A glycine sits just past the end of a helix on the tail terminator from Listeria. With no side chain, it leaves the backbone of its loop open to a partner, here a nanobody of 122 residues.

Target sequence: MALKEQTILRDFVADVTGLVVRPIFDGIELKVDEKPFATIKLLNDADFSSTKLKDSIESSELYEIVVYPTSNKEQRTICENIKNKLSCASFDEFTVADNIGVQPVGPESPADLLDYHRAYISVTITKRTNRRN

Starting nanobody: QVQLQESGGGLVQAGGSLRLSCAAAGRTSSVRAVGWFRQAPGKEREFVGTMNLVIDLTYYADSVKGRFIISRDNAKNTVYLQMNSLKPEDTAVYYCAARTPRAESWDEYDYWGQGTQVTVSS

The two are predicted to dock like this:
Amino acid sequence: MALKEQTILRDFVADVTGLVVRPIFDGIELKVDEKPFATIKLLNDADFSSTKLKDSIESSELYEIVVYPTSNKEQRTICENIKNKLSCASFDEFTVADNIGVQPVGPESPADLLDYHRAYISVTITKRTNRRN
Amino acid sequence: QVQLQESGGGLVQAGGSLRLSCAAAGRTSSVRAVGWFRQAPGKEREFVGTMNLVIDLTYYADSVKGRFIISRDNAKNTVYLQMNSLKPEDTAVYYCAARTPRAESWDEYDYWGQGTQVTVSS
């Protein structure tokens, strides 16, 4: 699990939105009366050798940020802020890929008040780690 | 590293208004939201409202919605709570609190003021 990169990304999102951003690992309860907030979760990672001599590893990590706003206007404001700020940010620890996705996803049922106005943001990061230790 | 100081409390008749101030000092650039809370004697501290300073969103408890307004003055690093149509039930010590990016839950506020007393007489 890439907790260091997740923490850096979580803190950045919290900084640029002013929202509480909760890391999701297991059955953490999300409550509608705590809206607006966001969550972050690592969906996938993969390693590659970056040279023919196998002297470094490149990692690709896919994060899912879910925004739980109180309105569609909030959703647009929050999601635009996250996408624009991430696109312009530089991190010492990793590079943010420029294919950041934003997808609104509403509730499956009218009674599911948590999921109203919800949006998913997909963020891929890459990093390089040397093997010569 | 963030110091908060409330002011503007006092005694007011029911139906009246007060404006509380929450002045921030220190590393104020790390503050992302300011919350207002209150605590009446013998009761638990309750949420009043919050202002997200990054996206200018406000949120209020149902008990004060429509009567209380949070605003800010960025030049003075100050957040205000305008309390209108005050009721005796609004009598409490009012606290402001600041949230930084490290918060992982909605009720996690890193810095708190000392409180200011608001008393609403009938």
């Amino acid at each position: 699990m890439a907790l260091k990169e997740q923490t850096i990304l979580r803190d950045f999102v919290a900084d640029v939105t002013g929202l509480v951003v909760r890391p999701i690992f297991d059955g953490i309860e999300l409550k509608v009366d705590e809206k607006p907030f966001a969550t972050i979760k690592l969906l996938n990672d993969a390693d590659f050798s970056s040279t023919k001599l196998k002297d470094s590893i490149e990692s690709s990590e896919l994060y899912e940020i879910v925004v739980y706003p109180t309105s569609n206007k909030e959703q647009r404001t929050i999601c635009e802020n996250i996408k624009n700020k991430l696109s312009c940010a530089s991190f010492d620890e990793f590079t943010v890929a420029d294919n950041i996705g934003v997808q609104p996803v509403g509730p499956e049922s009218p009674a599911d008040l948590l999921d109203y106005h919800r949006a998913y943001i997909s963020v891929t990061i890459t990093k390089r780690t040397n093997r010569r230790n | 590293q963030v110091q908060l100081q409330e002011s503007g409390g006092g005694l007011v008749q029911a139906g009246g208004s007060l404006r509380l101030s929450c002045a921030a000092a220190g590393r104020t650039s790390s503050v992302r939201a300011v919350g207002w809370f209150r605590q009446a004697p013998g009761k638990e501290r309750e949420f009043v409202g919050t202002m997200n300073l990054v996206i200018d969103l406000t949120y209020y408890a149902d008990s004060v919605k429509g009567r209380f307004i949070i605003s800010r003055d960025n030049a003075k690093n100050t957040v205000y709570l305008q309390m209108n149509s005050l009721k005796p039930e609004d009598t409490a010590v009012y606290y402001c609190a600041a949230r930084t990016p490290r918060a992982e839950s909605w009720d996690e506020y890193d810095y708190w003021g000392q409180g200011t007393q608001v008393t609403v007489s009938s």

Numbering runs sequentially along each chain, without an antibody scheme. Every structure here is predicted, and every verdict on binding is computed from those structures rather than measured.

The glycine is the target's Gly18. At the start, the nanobody's Asn52 and Arg99 hydrogen-bond to its backbone, while Arg32 forms a salt bridge with the target's Asp15. CDR2 extends to the helix bearing the target's Glu74, Thr77 and Ile78, and CDR3 reaches the target's Arg10, Pro23 and Glu34. Each round makes one or two nanobody substitutions in the incumbent, the best design so far, and is judged against it.

## Round 1: Asn52

N52I, in CDR2, is expected to reduce affinity. The original asparagine hydrogen-bonds to the backbone of the target's Thr17 and Gly18 and rests against the glycine. Isoleucine is similar in size but has no polar group for those bonds, which may be why the complex can no longer be modelled reliably.

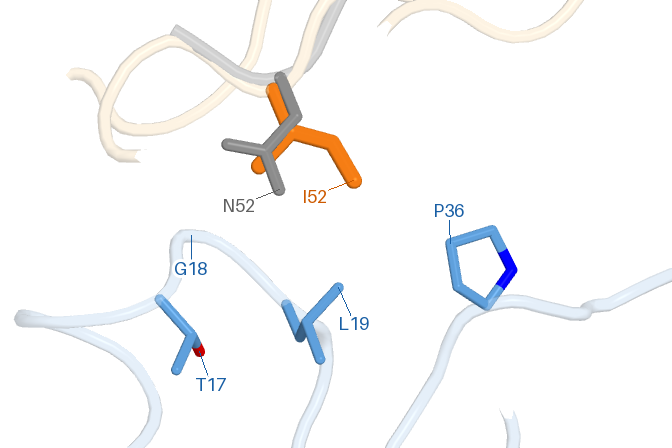
N52I beside the target's Thr17, Gly18, Leu19 and Pro36, with the old side chain gray, the new one orange and target residues blue. Throughout, dashed lines are the polar contacts of just the one model drawn; some don't hold up in repeat predictions, and the text doesn't count them.

## Round 2: Asn52

N52T is predicted to diminish binding, and the nanobody's placement becomes uncertain. Threonine can form hydrogen bonds, but its hydroxyl sits closer to the main chain than asparagine's amide. Polarity alone seems insufficient, since the target's backbone must be met at a suitable distance and angle.

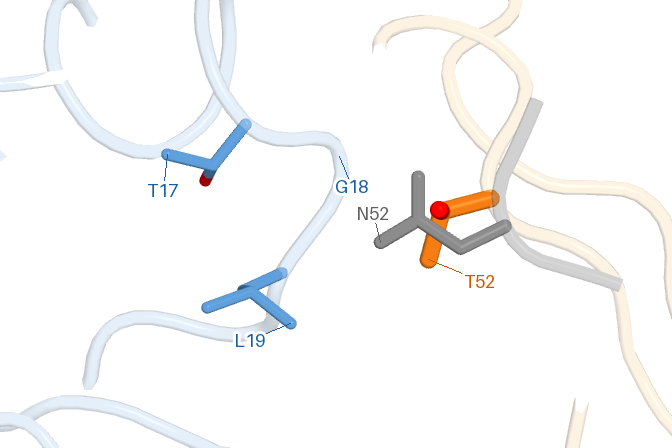
N52T near the target's Thr17, Gly18 and Leu19.

## Round 3: Ser105

In CDR3, S105R is expected to enhance affinity. The serine only grazes the target's Val20, and the arginine lies near the target's Arg22, where like charges would normally repel. The contacts do not explain the gain. The variant becomes the incumbent.

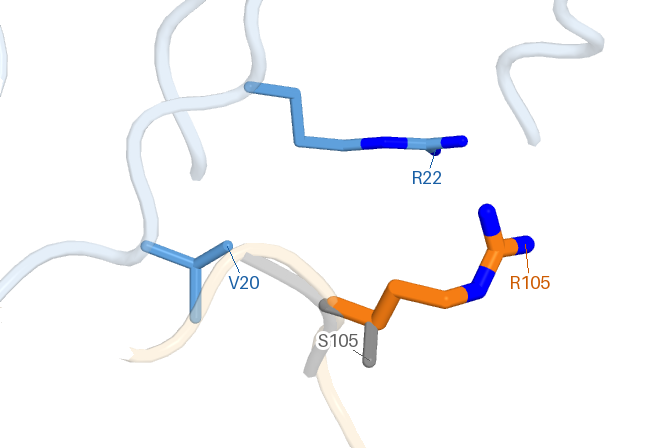
S105R with the target's Val20 and Arg22.

## Round 4: Glu104

The prediction for E104A, also in CDR3, is diminished binding. Glutamate lies against the target's Pro23, whereas the alanine variant finds no dependable pose. A lone methyl group probably cannot cover the surface that the longer side chain reaches.

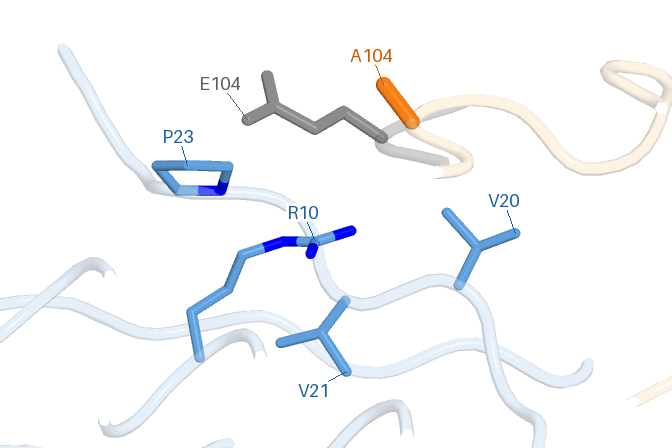
E104A among the target's Arg10, Val20, Val21 and Pro23.

## Round 5: Arg102

R102N is expected to reduce affinity sharply. This CDR3 arginine merely brushes the target's Arg10, yet with asparagine the model loses its certainty about the complex. So light a contact cannot account for the loss, although an effect on the loop's shape is conceivable.

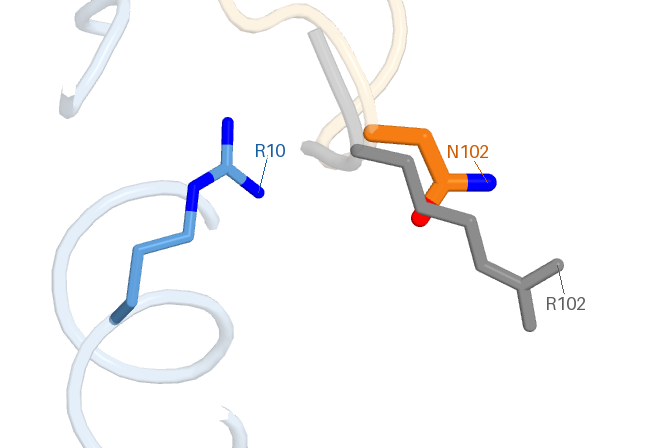
R102N near the target's Arg10.

## Round 6: Arg99 and Glu104

Together, R99T and E104H are predicted to diminish binding greatly. In the incumbent's CDR3, Arg99 bonds to the backbone of the target's Gly18 and lies along Val20, while Glu104 touches the target's Pro23. The variant has no trustworthy pose. Threonine is likely too short to replace arginine, but the two effects cannot be separated.

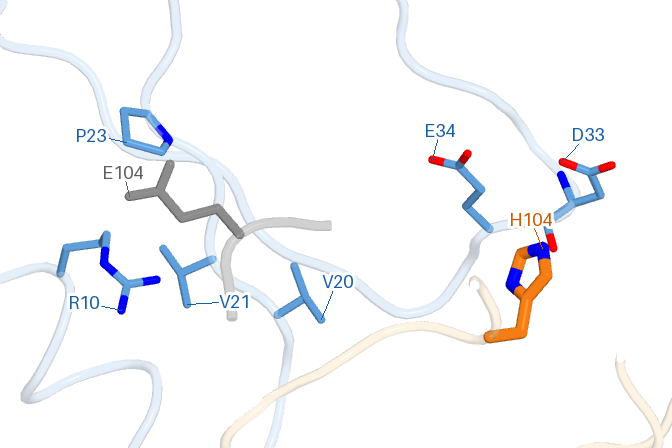
E104H, with the variant laid onto the earlier design's pose, near the target's Arg10, Val20, Pro23 and Glu34.

## Round 7: Glu104

With E104L, binding is predicted to get a boost. Where glutamate touched the target's Pro23, leucine settles against the target's Arg10, whose long stem offers a nonpolar surface. Set beside the alanine result, this suggests that the position needs some bulk and can do without a negative charge. Leu104 joins Arg105 in the incumbent.

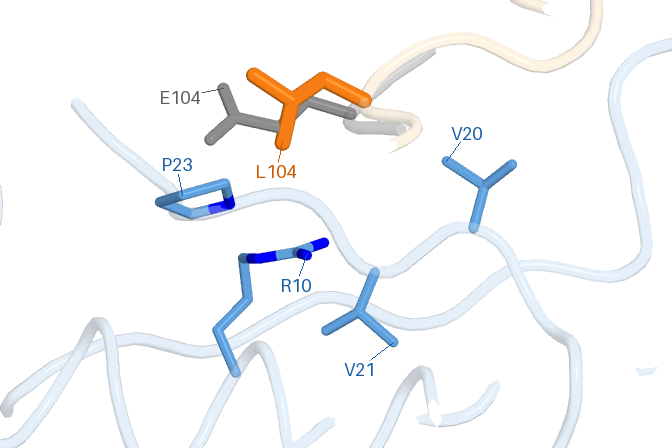
E104L with the target's Arg10, Val20, Val21 and Pro23.

## Round 8: Arg99

A large reduction in affinity is expected from R99H, and no credible complex emerges. Arginine is long enough to lie over the target's Val20 while donating a hydrogen bond to the Gly18 backbone. The shorter, stiffer histidine presumably cannot do both. This single substitution shows that position 99 is sensitive in its own right.

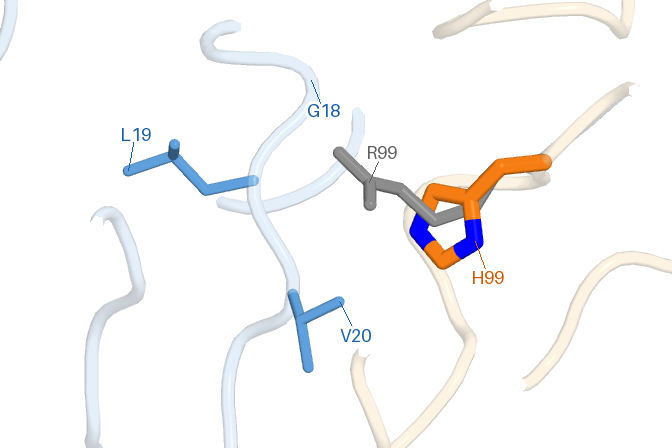
R99H beside the target's Gly18, Leu19 and Val20.

## Round 9: Ile55

I55L, in CDR2, is expected to enhance affinity. Isoleucine rests on the target's Thr77 and Ile78, while leucine contacts the target's Thr17 and Asn81, which belong to separate helices. The two side chains are equally large, so the later branch point of leucine probably gives a better fit. Leu55 is carried forward.

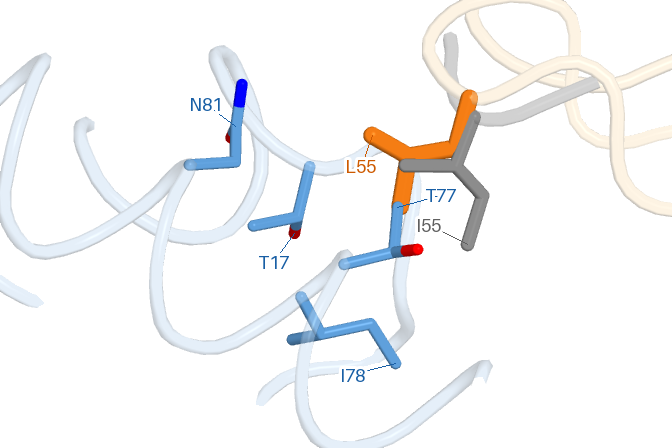
I55L among the target's Thr17, Thr77, Ile78 and Asn81.

## Round 10: Leu55

L55S is predicted to diminish binding severely. Leucine's contacts with the target's Thr17 and Asn81 give way to an unsettled model. Serine is small and polar, and likely leaves uncovered a surface that both leucine and isoleucine can pack against.

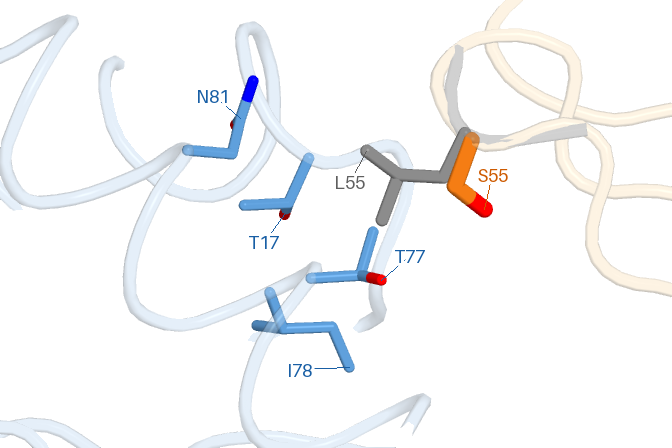
L55S, with the variant laid onto the earlier design's pose, near the target's Thr17, Thr77, Ile78 and Asn81.

## Round 11: Arg32 and Leu57

The pair R32K and L57T is predicted to boost binding. In CDR1, lysine keeps arginine's salt bridge to the target's Asp15 and its packing on Asp15 and Gly18, but gives up a hydrogen bond to the Asp15 backbone. In CDR2, threonine only skims the target's Glu74, which leucine had lain against. The nanobody's Leu55 also shifts from the target's Asn81 to the more hydrophobic Ile78, which may help. Neither substitution can be credited alone, and both enter the incumbent.

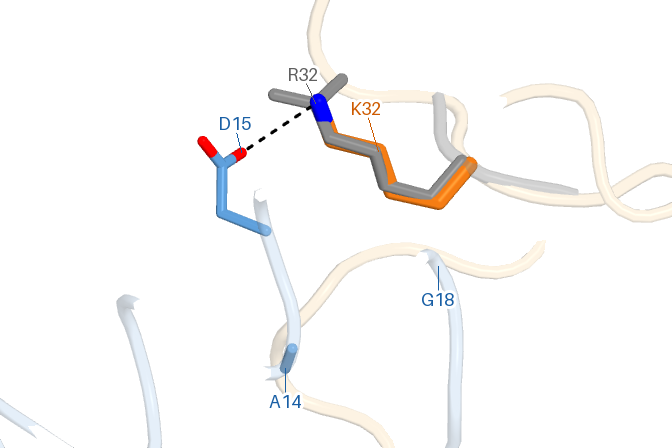
R32K with the target's Ala14, Asp15 and Gly18.

## Round 12: Ser29

S29D is expected to leave affinity essentially unchanged. Neither serine nor aspartate at this CDR1 position keeps a lasting contact with the target, so the added charge has no evident partner. A hydrogen bond appears between the backbone of the nanobody's Leu104 and the target's Arg22, without a clear benefit. The incumbent retains Ser29.

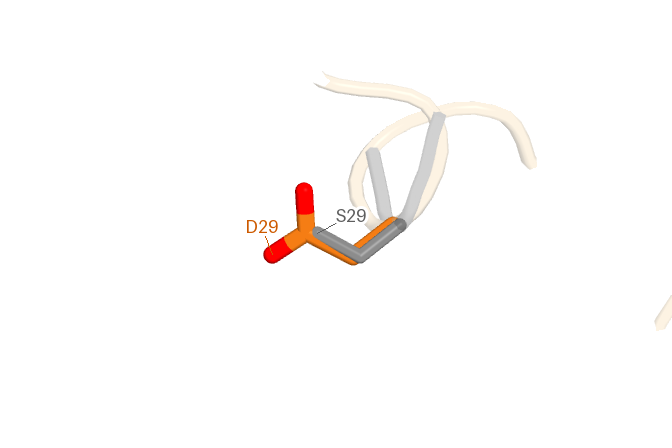
S29D, with no target residue close enough to be drawn.

## Round 13: Asn52 and Pro101

Combining N52Q with P101R is expected to reduce affinity substantially, and the binding geometry becomes unclear. Glutamine keeps the amide that Asn52 offers to the target's Thr17 and Gly18, but places it one carbon farther out. In CDR3, Pro101 lies on the target's Ala14 and Asp15 and bonds through its backbone to Arg10, an arrangement that a flexible arginine might disturb. Either substitution, or both, could be responsible.

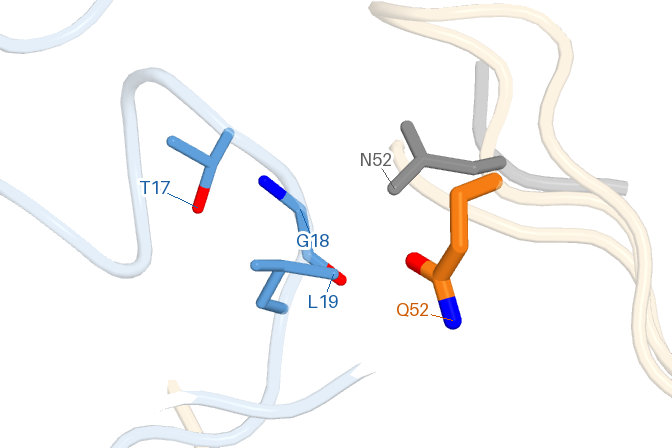
N52Q near the target's Thr17, Gly18 and Leu19.

## Round 14: Asn52

For N52G, the prediction is greatly diminished binding. Glycine makes no persistent contact with the target, so this position loses its hydrogen bonds to Thr17 and Gly18 along with its packing. As removing the side chain also fares badly, asparagine appears to contribute actively, beyond simply fitting the space.

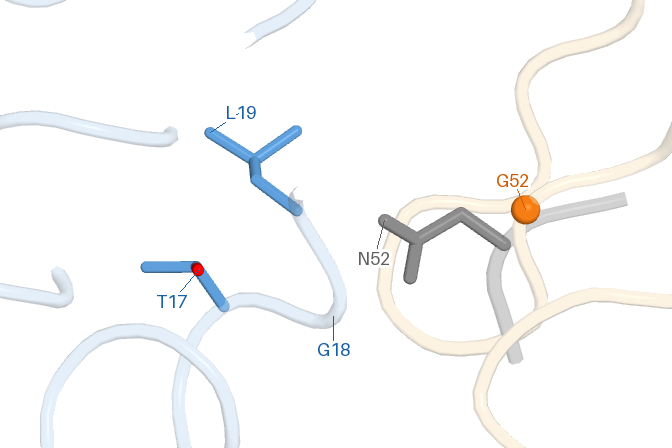
N52G beside the target's Thr17, Gly18 and Leu19.

## Round 15: Lys32

K32H is expected to reduce affinity by a wide margin. Histidine still packs against the target's Asp15 and Gly18, and hydrogen-bonds to Asp15 and the Ala14 backbone, but the salt bridge is gone. Elsewhere, the nanobody's Ala103 gains a backbone bond to the target's Arg10, and Pro101 loses touch with the target's Ala14. Added hydrogen bonds apparently cannot replace the positive charge that lysine or arginine supplies.

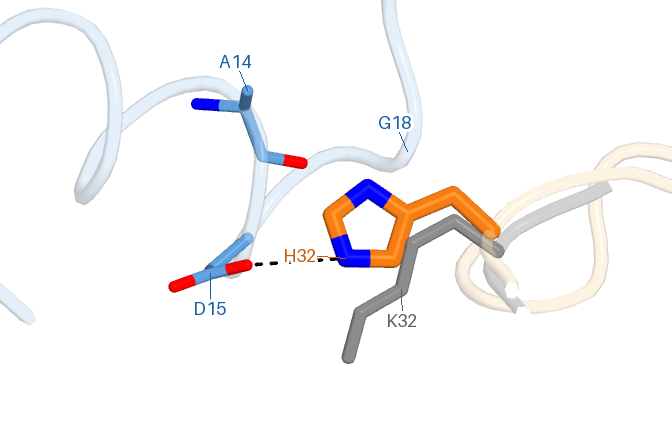
K32H with the target's Ala14, Asp15 and Gly18.

## Round 16: Ala103

In CDR3, A103P is predicted to diminish binding markedly. Alanine lightly touches the target's Arg10, Val20 and Val21, whereas proline just grazes the target's Asp11. The nanobody's Trp106 leaves the target's Glu34 for Arg10, Arg22 and Pro23. Proline restricts the main chain and may force the loop into a less favorable arrangement, despite the tryptophan's new partners.

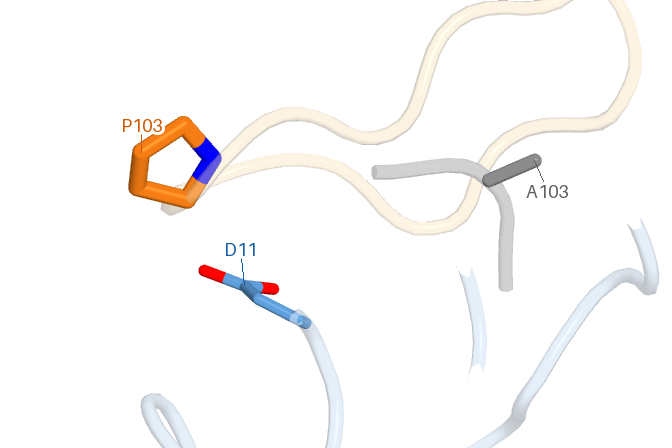
A103P near the target's Asp11, with the old binder laid onto the new pose.

## Round 17: Trp106

W106D is expected to reduce affinity steeply. The CDR3 tryptophan lies against the target's Glu34, while aspartate holds no stable contact. It removes a broad ring and would bring a negative charge toward an acidic residue. The nanobody also loses the hydrogen bonds from Arg99 to the target's Gly18 and from Pro101 to the target's Arg10, suggesting that tryptophan helps seat the whole loop.

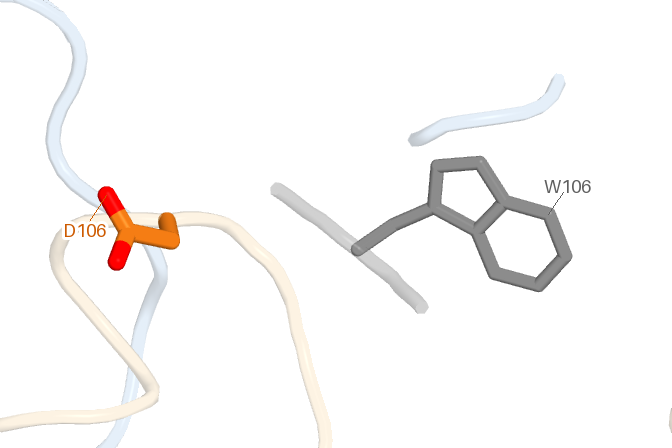
W106D, with the old binder laid onto the new pose and no target residue close enough to be drawn.

## The resulting design

The best design overall is the incumbent from round 11, carrying R32K, I55L, L57T, E104L and S105R. It is predicted to bind far better than the starting nanobody, and its interface is modelled with confidence.

Its sequence: QVQLQESGGGLVQAGGSLRLSCAAAGRTSSVKAVGWFRQAPGKEREFVGTMNLVLDTTYYADSVKGRFIISRDNAKNTVYLQMNSLKPEDTAVYYCAARTPRALRWDEYDYWGQGTQVTVSS

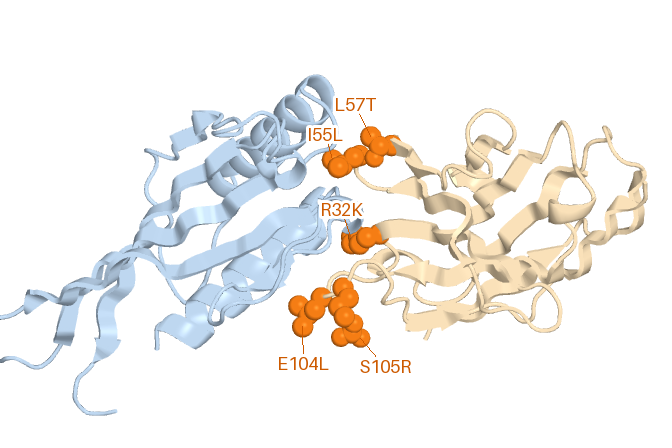
The whole final complex, with the target pale blue, the nanobody pale orange and side chains that differ from the start shown as orange spheres.

## What the target asks of a binder

The predictions favor precise hydrogen bonding to the target's backbone around Gly18, supplied by the nanobody's Asn52 and Arg99. They also favor a long, positively charged side chain at position 32, opposite the target's Asp15.

Around this polar center, the models prefer nonpolar bulk: leucine at 55 against the target's Ile78, leucine at 104 against Arg10, and tryptophan at 106 against Glu34. The nanobody's Val54, Tyr59 and Pro101 complete the interface, though none is tested alone. Tyr59 touches the target's Pro36 and hydrogen-bonds to Glu74. Arginine is preferred at 102 and 105 for reasons the contacts leave open.

The predictions argue against replacing Asn52, putting histidine at 32 or 99, shrinking the side chains at 55, 104 or 106, and introducing proline at 103. Extra contacts are no guarantee of better predicted binding when they come at the cost of the salt bridge or the placement of CDR3.